# Nanobody design against an Actinomycetes SprT-like domain-containing protein

The target was an SprT-like domain-containing protein from Actinomycetes.

Target sequence: MDLHDAQRLARELMAEHGLDGWRFRFDRARRRAGVCRHDRREIGLSAPLTALYSEADVRETLLHEIAHALVGAKHGHDAVWRATAVRIGASGRRLVSDEAPRVEGDWVGTCPAGHRVTRFRRPARPQACARCSSTFDPRFLLTWTHRGVPVPGLSRLPDGGAGAGAPGRAGPLDPQAVRPGERLRVTVPGRYEGVVGVVVRRGRTRFHLDVPGGLLTVPFAGVERAP

Starting nanobody, numbered sequentially along the chain: QVQLVESGGGSVQAGGSLRLSCAASGYTDSTLYMGWFRQAPGKEREGVAALNLIFDHTYYADSVKGRFTVSLDNAKNTVYLQMNSLKPEDTALYYCAATEQLISLEHPPSSYQYWGQGTQVTVSA

In silico complex, binder last:
Amino acid sequence: MDLHDAQRLARELMAEHGLDGWRFRFDRARRRAGVCRHDRREIGLSAPLTALYSEADVRETLLHEIAHALVGAKHGHDAVWRATAVRIGASGRRLVSDEAPRVEGDWVGTCPAGHRVTRFRRPARPQACARCSSTFDPRFLLTWTHRGVPVPGLSRLPDGGAGAGAPGRAGPLDPQAVRPGERLRVTVPGRYEGVVGVVVRRGRTRFHLDVPGGLLTVPFAGVERAP
Amino acid sequence: QVQLVESGGGSVQAGGSLRLSCAASGYTDSTLYMGWFRQAPGKEREGVAALNLIFDHTYYADSVKGRFTVSLDNAKNTVYLQMNSLKPEDTALYYCAATEQLISLEHPPSSYQYWGQGTQVTVSA
Repeated sequence: MDLHDAQRLARELMAEHGLDGWRFRFDRARRRAGVCRHDRREIGLSAPLTALYSEADVRETLLHEIAHALVGAKHGHDAVWRATAVRIGASGRRLVSDEAPRVEGDWVGTCPAGHRVTRFRRPARPQACARCSSTFDPRFLLTWTHRGVPVPGLSRLPDGGAGAGAPGRAGPLDPQAVRPGERLRVTVPGRYEGVVGVVVRRGRTRFHLDVPGGLLTVPFAGVERAP
Repeated sequence: QVQLVESGGGSVQAGGSLRLSCAASGYTDSTLYMGWFRQAPGKEREGVAALNLIFDHTYYADSVKGRFTVSLDNAKNTVYLQMNSLKPEDTALYYCAATEQLISLEHPPSSYQYWGQGTQVTVSA
């Protein structure tokens, strides 16, 4: 949803439900869609997640947080909150659906069994999959990518522990041969280097990629095919 | 509250380089944009460079494009302005700024809520 439209919708819904004394703000949260801060009289939305969500998802999130504002800080997702949420047109569920788009952390760890974990910050040291073993087990060492780019220094142990090998690469691509649904890796130096996205469409000079955090537009020369 | 403290200003000869730093305290996930502004004597304050922290986009004024680079160190909550190939016309008081407001297409000074006190940059011929 366009962020200016989401801000307008938020202010309209807040006025409709008697929250004229409250303020609306965006933040950069990546793991929660919305927040109600009673101490600040504030309703908030994640800007990154809102950019990925439909208007229906954003409306649901706003009504969820408005319900928290209406019932007060002493109520969690209890029967009082749920009754209010349903009355104002929300689903009454505790969380937005797990099927909703999410902004994942830029650091992705994958174990040999295919389990995935994400981090918003560079891991301080090599890690093993907690799903495969309750204790650190080098057989389940996570292979890390940052924005889809391999990070070998985190994918192996310092002194004789071996990480996963490097993946193969595709050669140069023909932009005219790329179809919607293909996977491309960003090769442009910068914050998005190594990010893998799914082609939504081909523009005149750029691909439009569906990536974590929204749509990314990249030059034809700034990508390669991803495995 | 966001508080901004600039450093790294000084005097340099034309063609030289300087790196400005802006230490941000109270910097949170509510901060949506950060930027650098400058004001020369007798001129209006103008945008130099900006960071869109939502989508990680950078913006540069045409007069500094290719010479100046803005970056963020999230671990230190510090914004940098690397200034290369400095010219006498770059002489100004440089300000760091931040906002929690959504900004449209332009980054005018009026869109920014928090300001540092500025650091002087002087470029001699």

All structures and binding effects described here were predicted, and none was measured.

## Tyr27→Ser and Ile103→Met

The binder's Tyr27, in CDR1, hydrogen-bonded to target Arg28, while Ile103, in CDR3, grazed target His4. When both swaps were introduced, the predicted complex was about as tight as before, so the starting design remained the parent, the base for further swaps. Ser27 made no stable contact and Met103 still grazed His4. In a shifted pose, binder Ser30 gained a hydrogen bond to the backbone of target Phe26, possibly offsetting the loss.

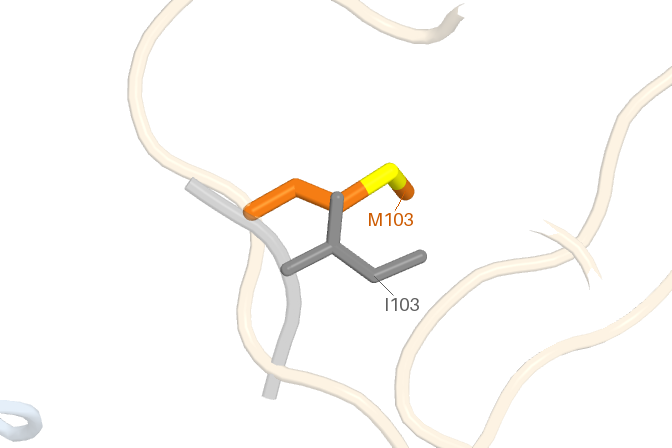
Ile103→Met is shown with the old side chain gray and the new one orange; target residues, blue in other close-ups, are too distant to appear. Dashes in these pictures mark polar contacts in a single prediction; a bond that most other predictions lack is treated as absent in the text.

## Asp29→Lys, Asp56→Glu and Leu102→Gly

Asp29 in CDR1 shared a backbone hydrogen bond with target Arg28, Asp56 in CDR2 had no lasting partner, and Leu102 in CDR3 rested against target Leu3 and His4. With these swaps in place, predicted engagement was far worse than the parent's. No reliable pose emerged. Glycine's loss of the leucine packing was a plausible cause, though this step did not isolate it.

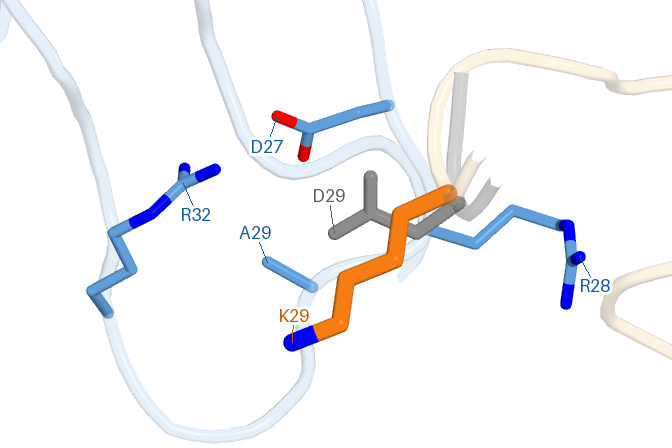
Asp29→Lys is overlaid on the parent's pose near target Asp27, Arg28, Ala29 and Arg32.

## Leu53→Met and Leu102→Gln

Leu53 in CDR2 lay against target Arg28, and Leu102 against the target helix bearing Leu3 and His4. Introducing the pair greatly decreased predicted affinity and left the pose uncertain. Polar glutamine may have suited the helical patch poorly, or flexible methionine may have fitted less snugly than leucine.

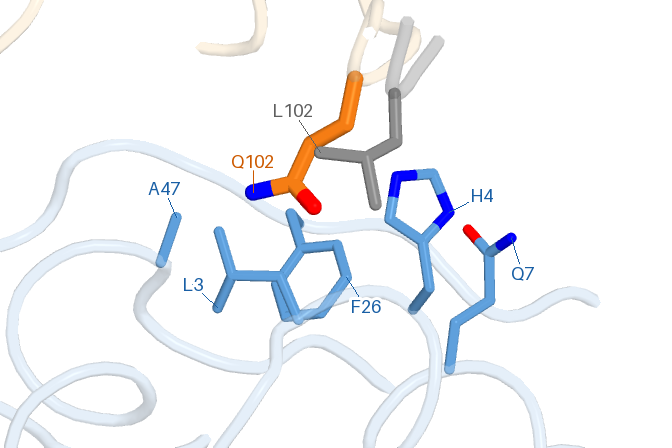
Leu102→Gln is overlaid on the parent's pose near target Leu3, His4, Gln7 and Phe26.

## Ser30→Lys, Leu53→Glu and Ile54→Phe

Ser30 skimmed the target strand from Arg25 to Asp27, Leu53 met target Arg28, and Ile54 sat on target Ala47 and Pro48. When these swaps were introduced, the modelled complex was far weaker and had no dependable geometry. Added charge or bulk at closely fitted positions could have been responsible.

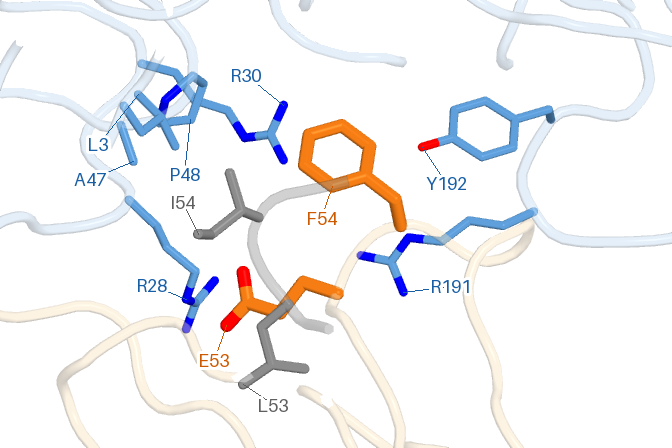
Ile54→Phe and Leu53→Glu are overlaid on the parent's pose near target Arg28, Arg30, Ala47 and Pro48.

## Glu100→Leu

Glu100 in CDR3 formed a salt bridge with target Arg25. With leucine in its place, the target was predicted to be engaged worse than by the parent. The variant could not be placed reliably, but this lone swap suggested that the charge pair mattered, since leucine cannot form one.

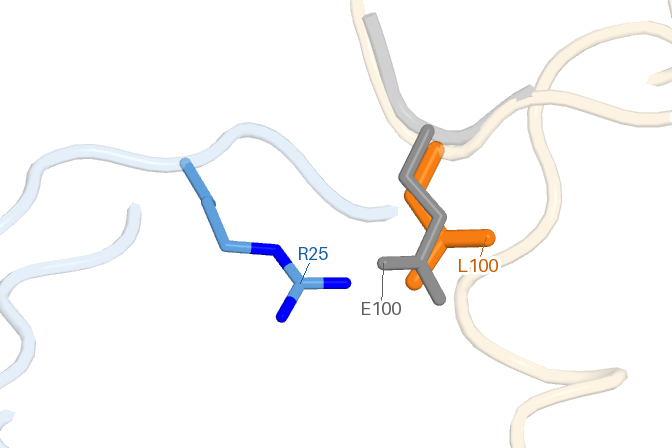
Glu100→Leu is overlaid on the parent's pose beside target Arg25.

## Ser104→Lys

Ser104 in CDR3 made only glancing contact with target His4. Introducing lysine left predicted affinity essentially unchanged, and the parent was kept. The pose shifted and the longer side chain lay against His4, apparently adding little.

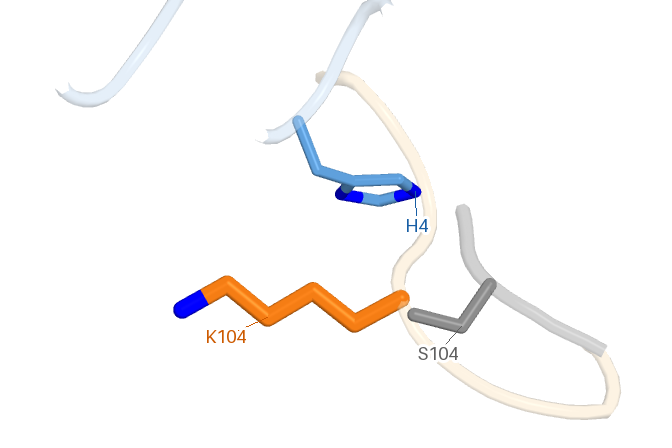
Ser104→Lys is shown beside target His4.

## Leu53→Arg, Phe55→Tyr and Glu100→Val

Leu53 leaned on target Arg28, Phe55 in CDR2 covered target Ala51, and Glu100 paired with target Arg25. When all three were swapped, the predicted complex was far weaker, with no trustworthy pose. Valine could not keep the salt bridge, and arginine would have brought positive charge near Arg28, so either may have hurt. The tyrosine's effect could not be separated.

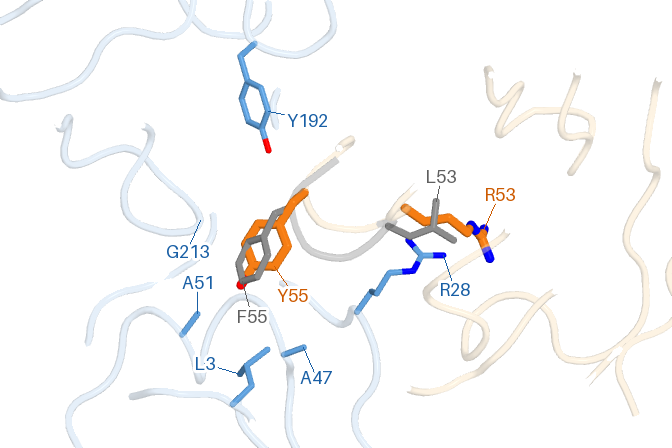
Phe55→Tyr and Leu53→Arg are overlaid on the parent's pose near target Arg28, Ala47 and Ala51.

## Ser30→Asn and Leu53→Pro

Ser30 lightly touched target Arg25, Phe26 and Asp27, while Leu53 contacted target Arg28. With these swaps in place, computed engagement was far worse than the parent's, and the pose was unresolved. Proline may have distorted CDR2 while removing leucine's contact, although asparagine could also have contributed.

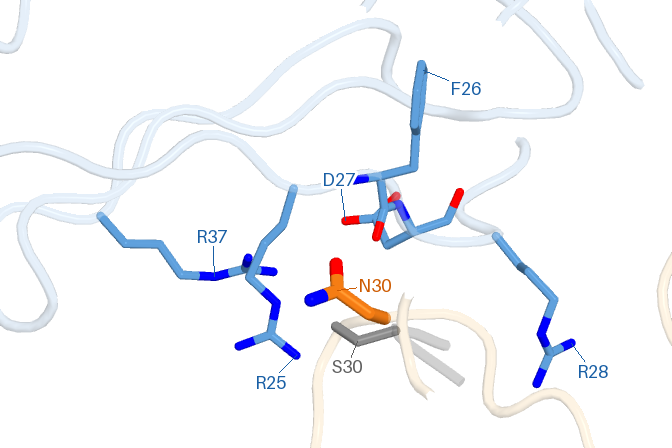
Ser30→Asn is overlaid on the parent's pose near target Arg25, Phe26, Asp27 and Arg28.

## Ser104→Ile

The binder's Ser104 lay just within reach of target His4. Introducing isoleucine decreased predicted affinity, and no clear pose was found. Because the longer lysine had been tolerated, branching or hydrophobicity seemed a likelier problem than size.

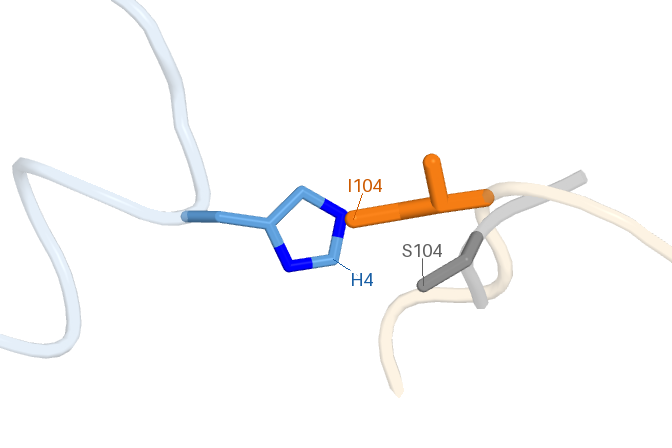
Ser104→Ile is overlaid on the parent's pose beside target His4.

## Tyr27→Arg, Thr28→Val and Ser30→Val

In CDR1, Tyr27 and the backbone of Thr28 hydrogen-bonded to target Arg28, and Ser30 brushed the preceding target strand. When these swaps were introduced, the predicted complex was tighter, and this design became the parent.

Arg27 formed a salt bridge with target Glu42 and lay along target Arg40, despite the like charges of Arg40 and nearby target Arg37. Val28 kept the backbone bond, and Val30 still touched the strand lightly. As the pose shifted, the backbone of binder Ile54 gained a hydrogen bond to target Arg30, while binder Leu32 lost contact with target Asp27. The new salt bridge plausibly helped, but no single swap could be credited.

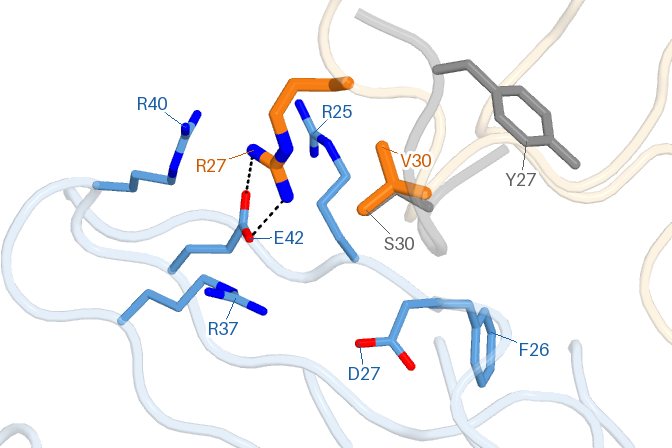
Tyr27→Arg and Ser30→Val are shown near target Arg25, Arg37, Arg40 and Glu42, with the old binder overlaid on the new pose.

## Glu100→Arg, Ile103→Phe and Leu105→Asn

In the new parent's CDR3, Glu100 paired with target Arg25, Ile103 shared a backbone hydrogen bond with target Leu215, and Leu105 nestled against target Tyr192 and Leu216. With these swaps in place, predicted engagement was far worse, and the binder had no well-defined placement. Charge reversal opposite Arg25 was a likely contributor, perhaps alongside lost hydrophobic contact at position 105.

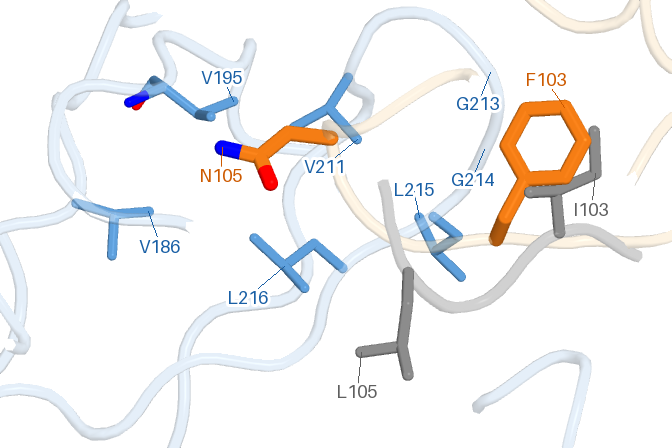
Ile103→Phe and Leu105→Asn are overlaid on the parent's pose near target Val211, Leu215 and Leu216.

## Glu106→Leu

Glu106 in CDR3 only brushed target Arg191 and Tyr192. Introducing leucine increased predicted affinity, and the swap was carried forward. Leu106 had no persistent target contact, and the shifted pose lost a hydrogen bond between binder His57 and target Asp210. The contacts did not explain the gain.

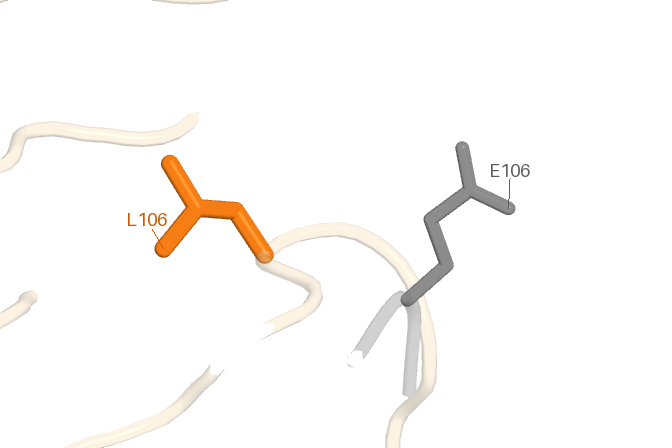
Glu106→Leu is shown with the old binder overlaid on the new pose and no target residue near enough to draw.

## Asp29→Asn, Leu32→Phe and Ile54→Val

Asp29 now formed a salt bridge with target Arg37, Leu32 in CDR1 met target Phe26, and Ile54 fitted against target Leu3, Ala47 and Pro48. When these swaps were introduced, the modelled complex was far weaker and its pose unclear. Though chemically modest, they removed a charge and resized hydrophobic side chains, any of which might have spoiled the fit.

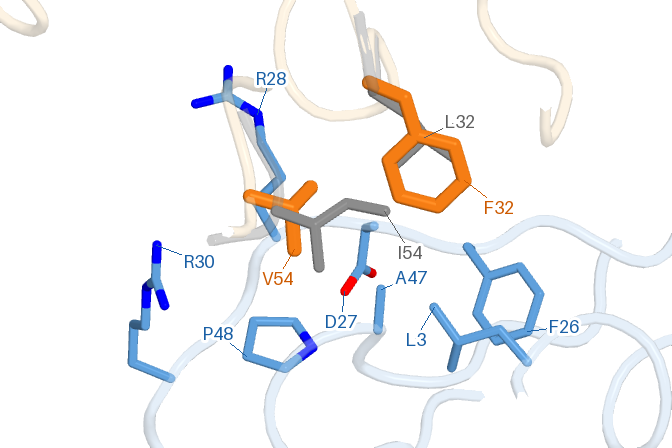
Ile54→Val and Leu32→Phe are overlaid on the parent's pose near target Leu3, Phe26, Ala47 and Pro48.

## Arg27→Tyr and Val30→Ser

Arg27 paired with target Glu42 amid several target arginines, and Val30 skimmed target Arg25 to Asp27. With the starting residues back in place, predicted engagement was far worse than the parent's. Tyr27 merely grazed target Arg25 and Arg40, the Glu42 bridge was gone, and binder Glu100 no longer lay against Arg25. Since Val28 remained, this step pointed to Arg27, Val30 or both as important.

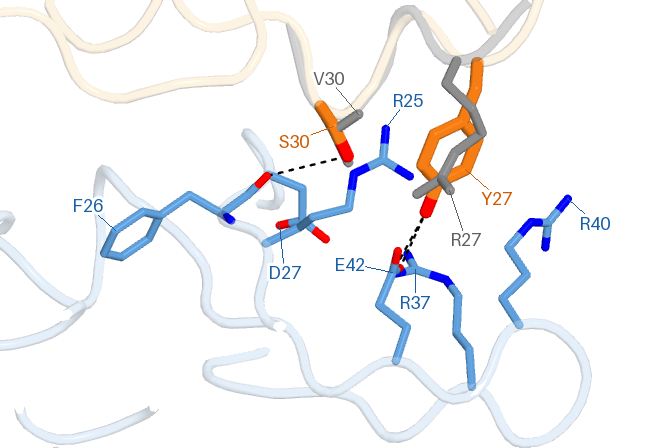
Arg27→Tyr and Val30→Ser are shown near target Arg25, Arg40 and Glu42, with the old binder overlaid on the new pose.

## Leu53→Tyr and Leu102→Phe

Leu53 rested on target Arg28, while Leu102 sat among target Leu3, His4, Gln7 and Phe26. Introducing the aromatic pair sharply decreased predicted affinity and gave no credible pose. One or both sites probably needed leucine's size and shape as well as its hydrophobicity.

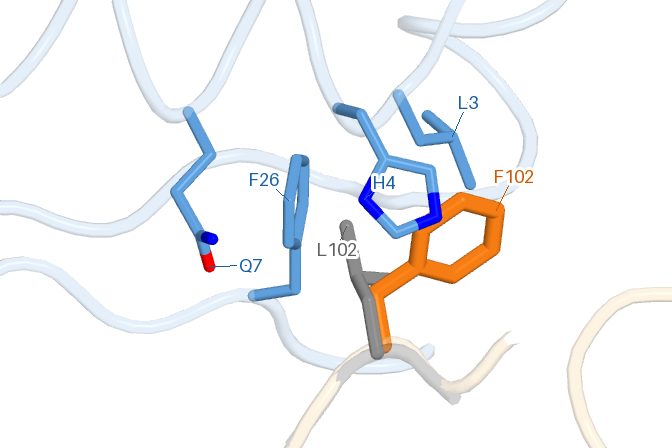
Leu102→Phe is overlaid on the parent's pose among target Leu3, His4, Gln7 and Phe26.

## His57→Lys and His107→Leu

Neither His57 in CDR2 nor His107 in CDR3 consistently touched the target. When both swaps were introduced, the predicted complex was tighter, making this the new parent. The pose shifted, with Lys57 just reaching target Val149 and Asp210 and Leu107 finding no stable partner. Attraction between lysine and Asp210 may have helped, but the contact was slight and neither swap was tried alone.

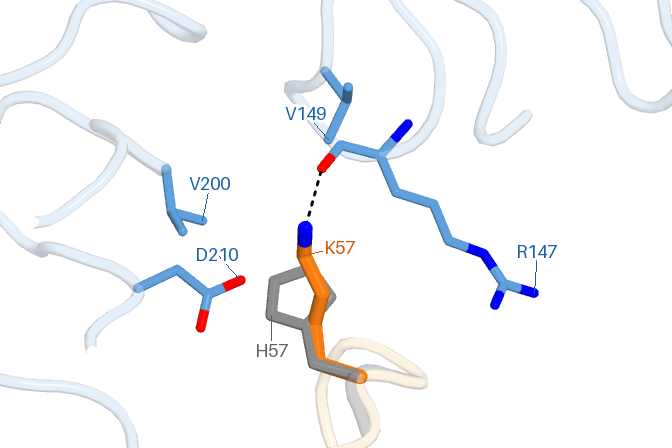
His57→Lys is shown near target Arg147, Val149 and Asp210, with the old binder overlaid on the new pose.

## Ser104→Asp

In this parent, Ser104 had no regular target contact. With aspartate in place, the target was predicted to be engaged about as well as by the parent, and the swap was not kept. Asp104 hydrogen-bonded to target His4 in a shifted pose, a gain perhaps cancelled by the cost of stripping water from its charge.

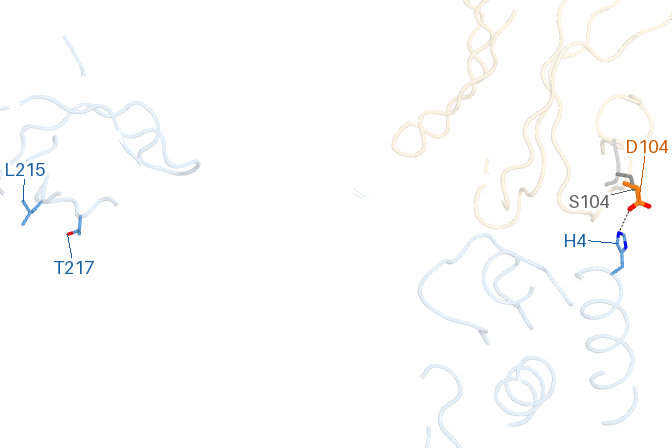
Ser104→Asp is shown with target His4, Leu215 and Thr217.

## The design with Tyr27→Arg, Thr28→Val, Ser30→Val, His57→Lys, Glu106→Leu and His107→Leu

The best design carried these six swaps. It was predicted to bind far better than the starting nanobody, with moderate confidence in its modelled interface.

Final sequence: QVQLVESGGGSVQAGGSLRLSCAASGRVDVTLYMGWFRQAPGKEREGVAALNLIFDKTYYADSVKGRFTVSLDNAKNTVYLQMNSLKPEDTALYYCAATEQLISLLLPPSSYQYWGQGTQVTVSA

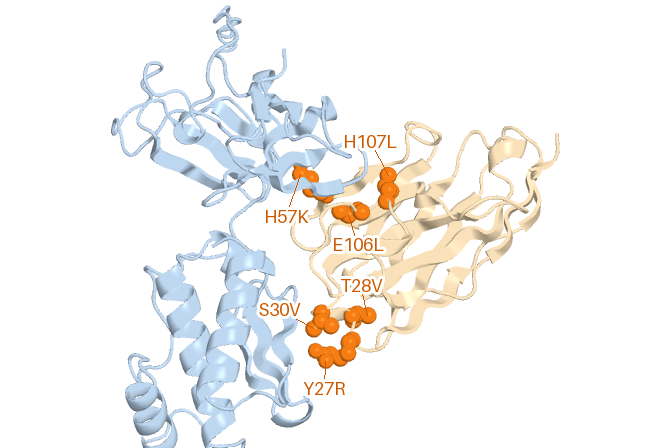
The final complex is shown with the target pale blue, the binder pale orange and the side chains that differ from the start as orange spheres.

## What the target wanted from a binder

The predictions favored complementary charges along the target's arginine-rich strands and loops. Binder Asp29, Asp56 and Glu100 paired with target Arg37, Arg30 and Arg25, respectively, while binder Arg27 reached target Glu42 and binder Val30 lay against Arg25. Target Arg28 was held by backbone hydrogen bonds from binder Val28, Asp29 and Thr31, which argued for preserving the shape of CDR1.

They also favored keeping the binder's hydrophobic side chains at their original sizes: Leu32 on target Phe26, Leu53 on target Arg28, Ile54 on target Ala47 and Pro48, Phe55 on target Ala51, and Leu102 on target Leu3, His4 and Phe26. At the margins, Leu106 and the Lys57 and Leu107 pair were preferred for less clear reasons, and position 104 accepted polar residues of either charge.

The predictions argued against removing the acid at binder position 100, placing isoleucine at 104, or reverting positions 27 and 30 together. Every step that replaced Leu53 or Leu102 also gave far weaker predicted binding, so both leucines were best retained, although neither was ever swapped alone.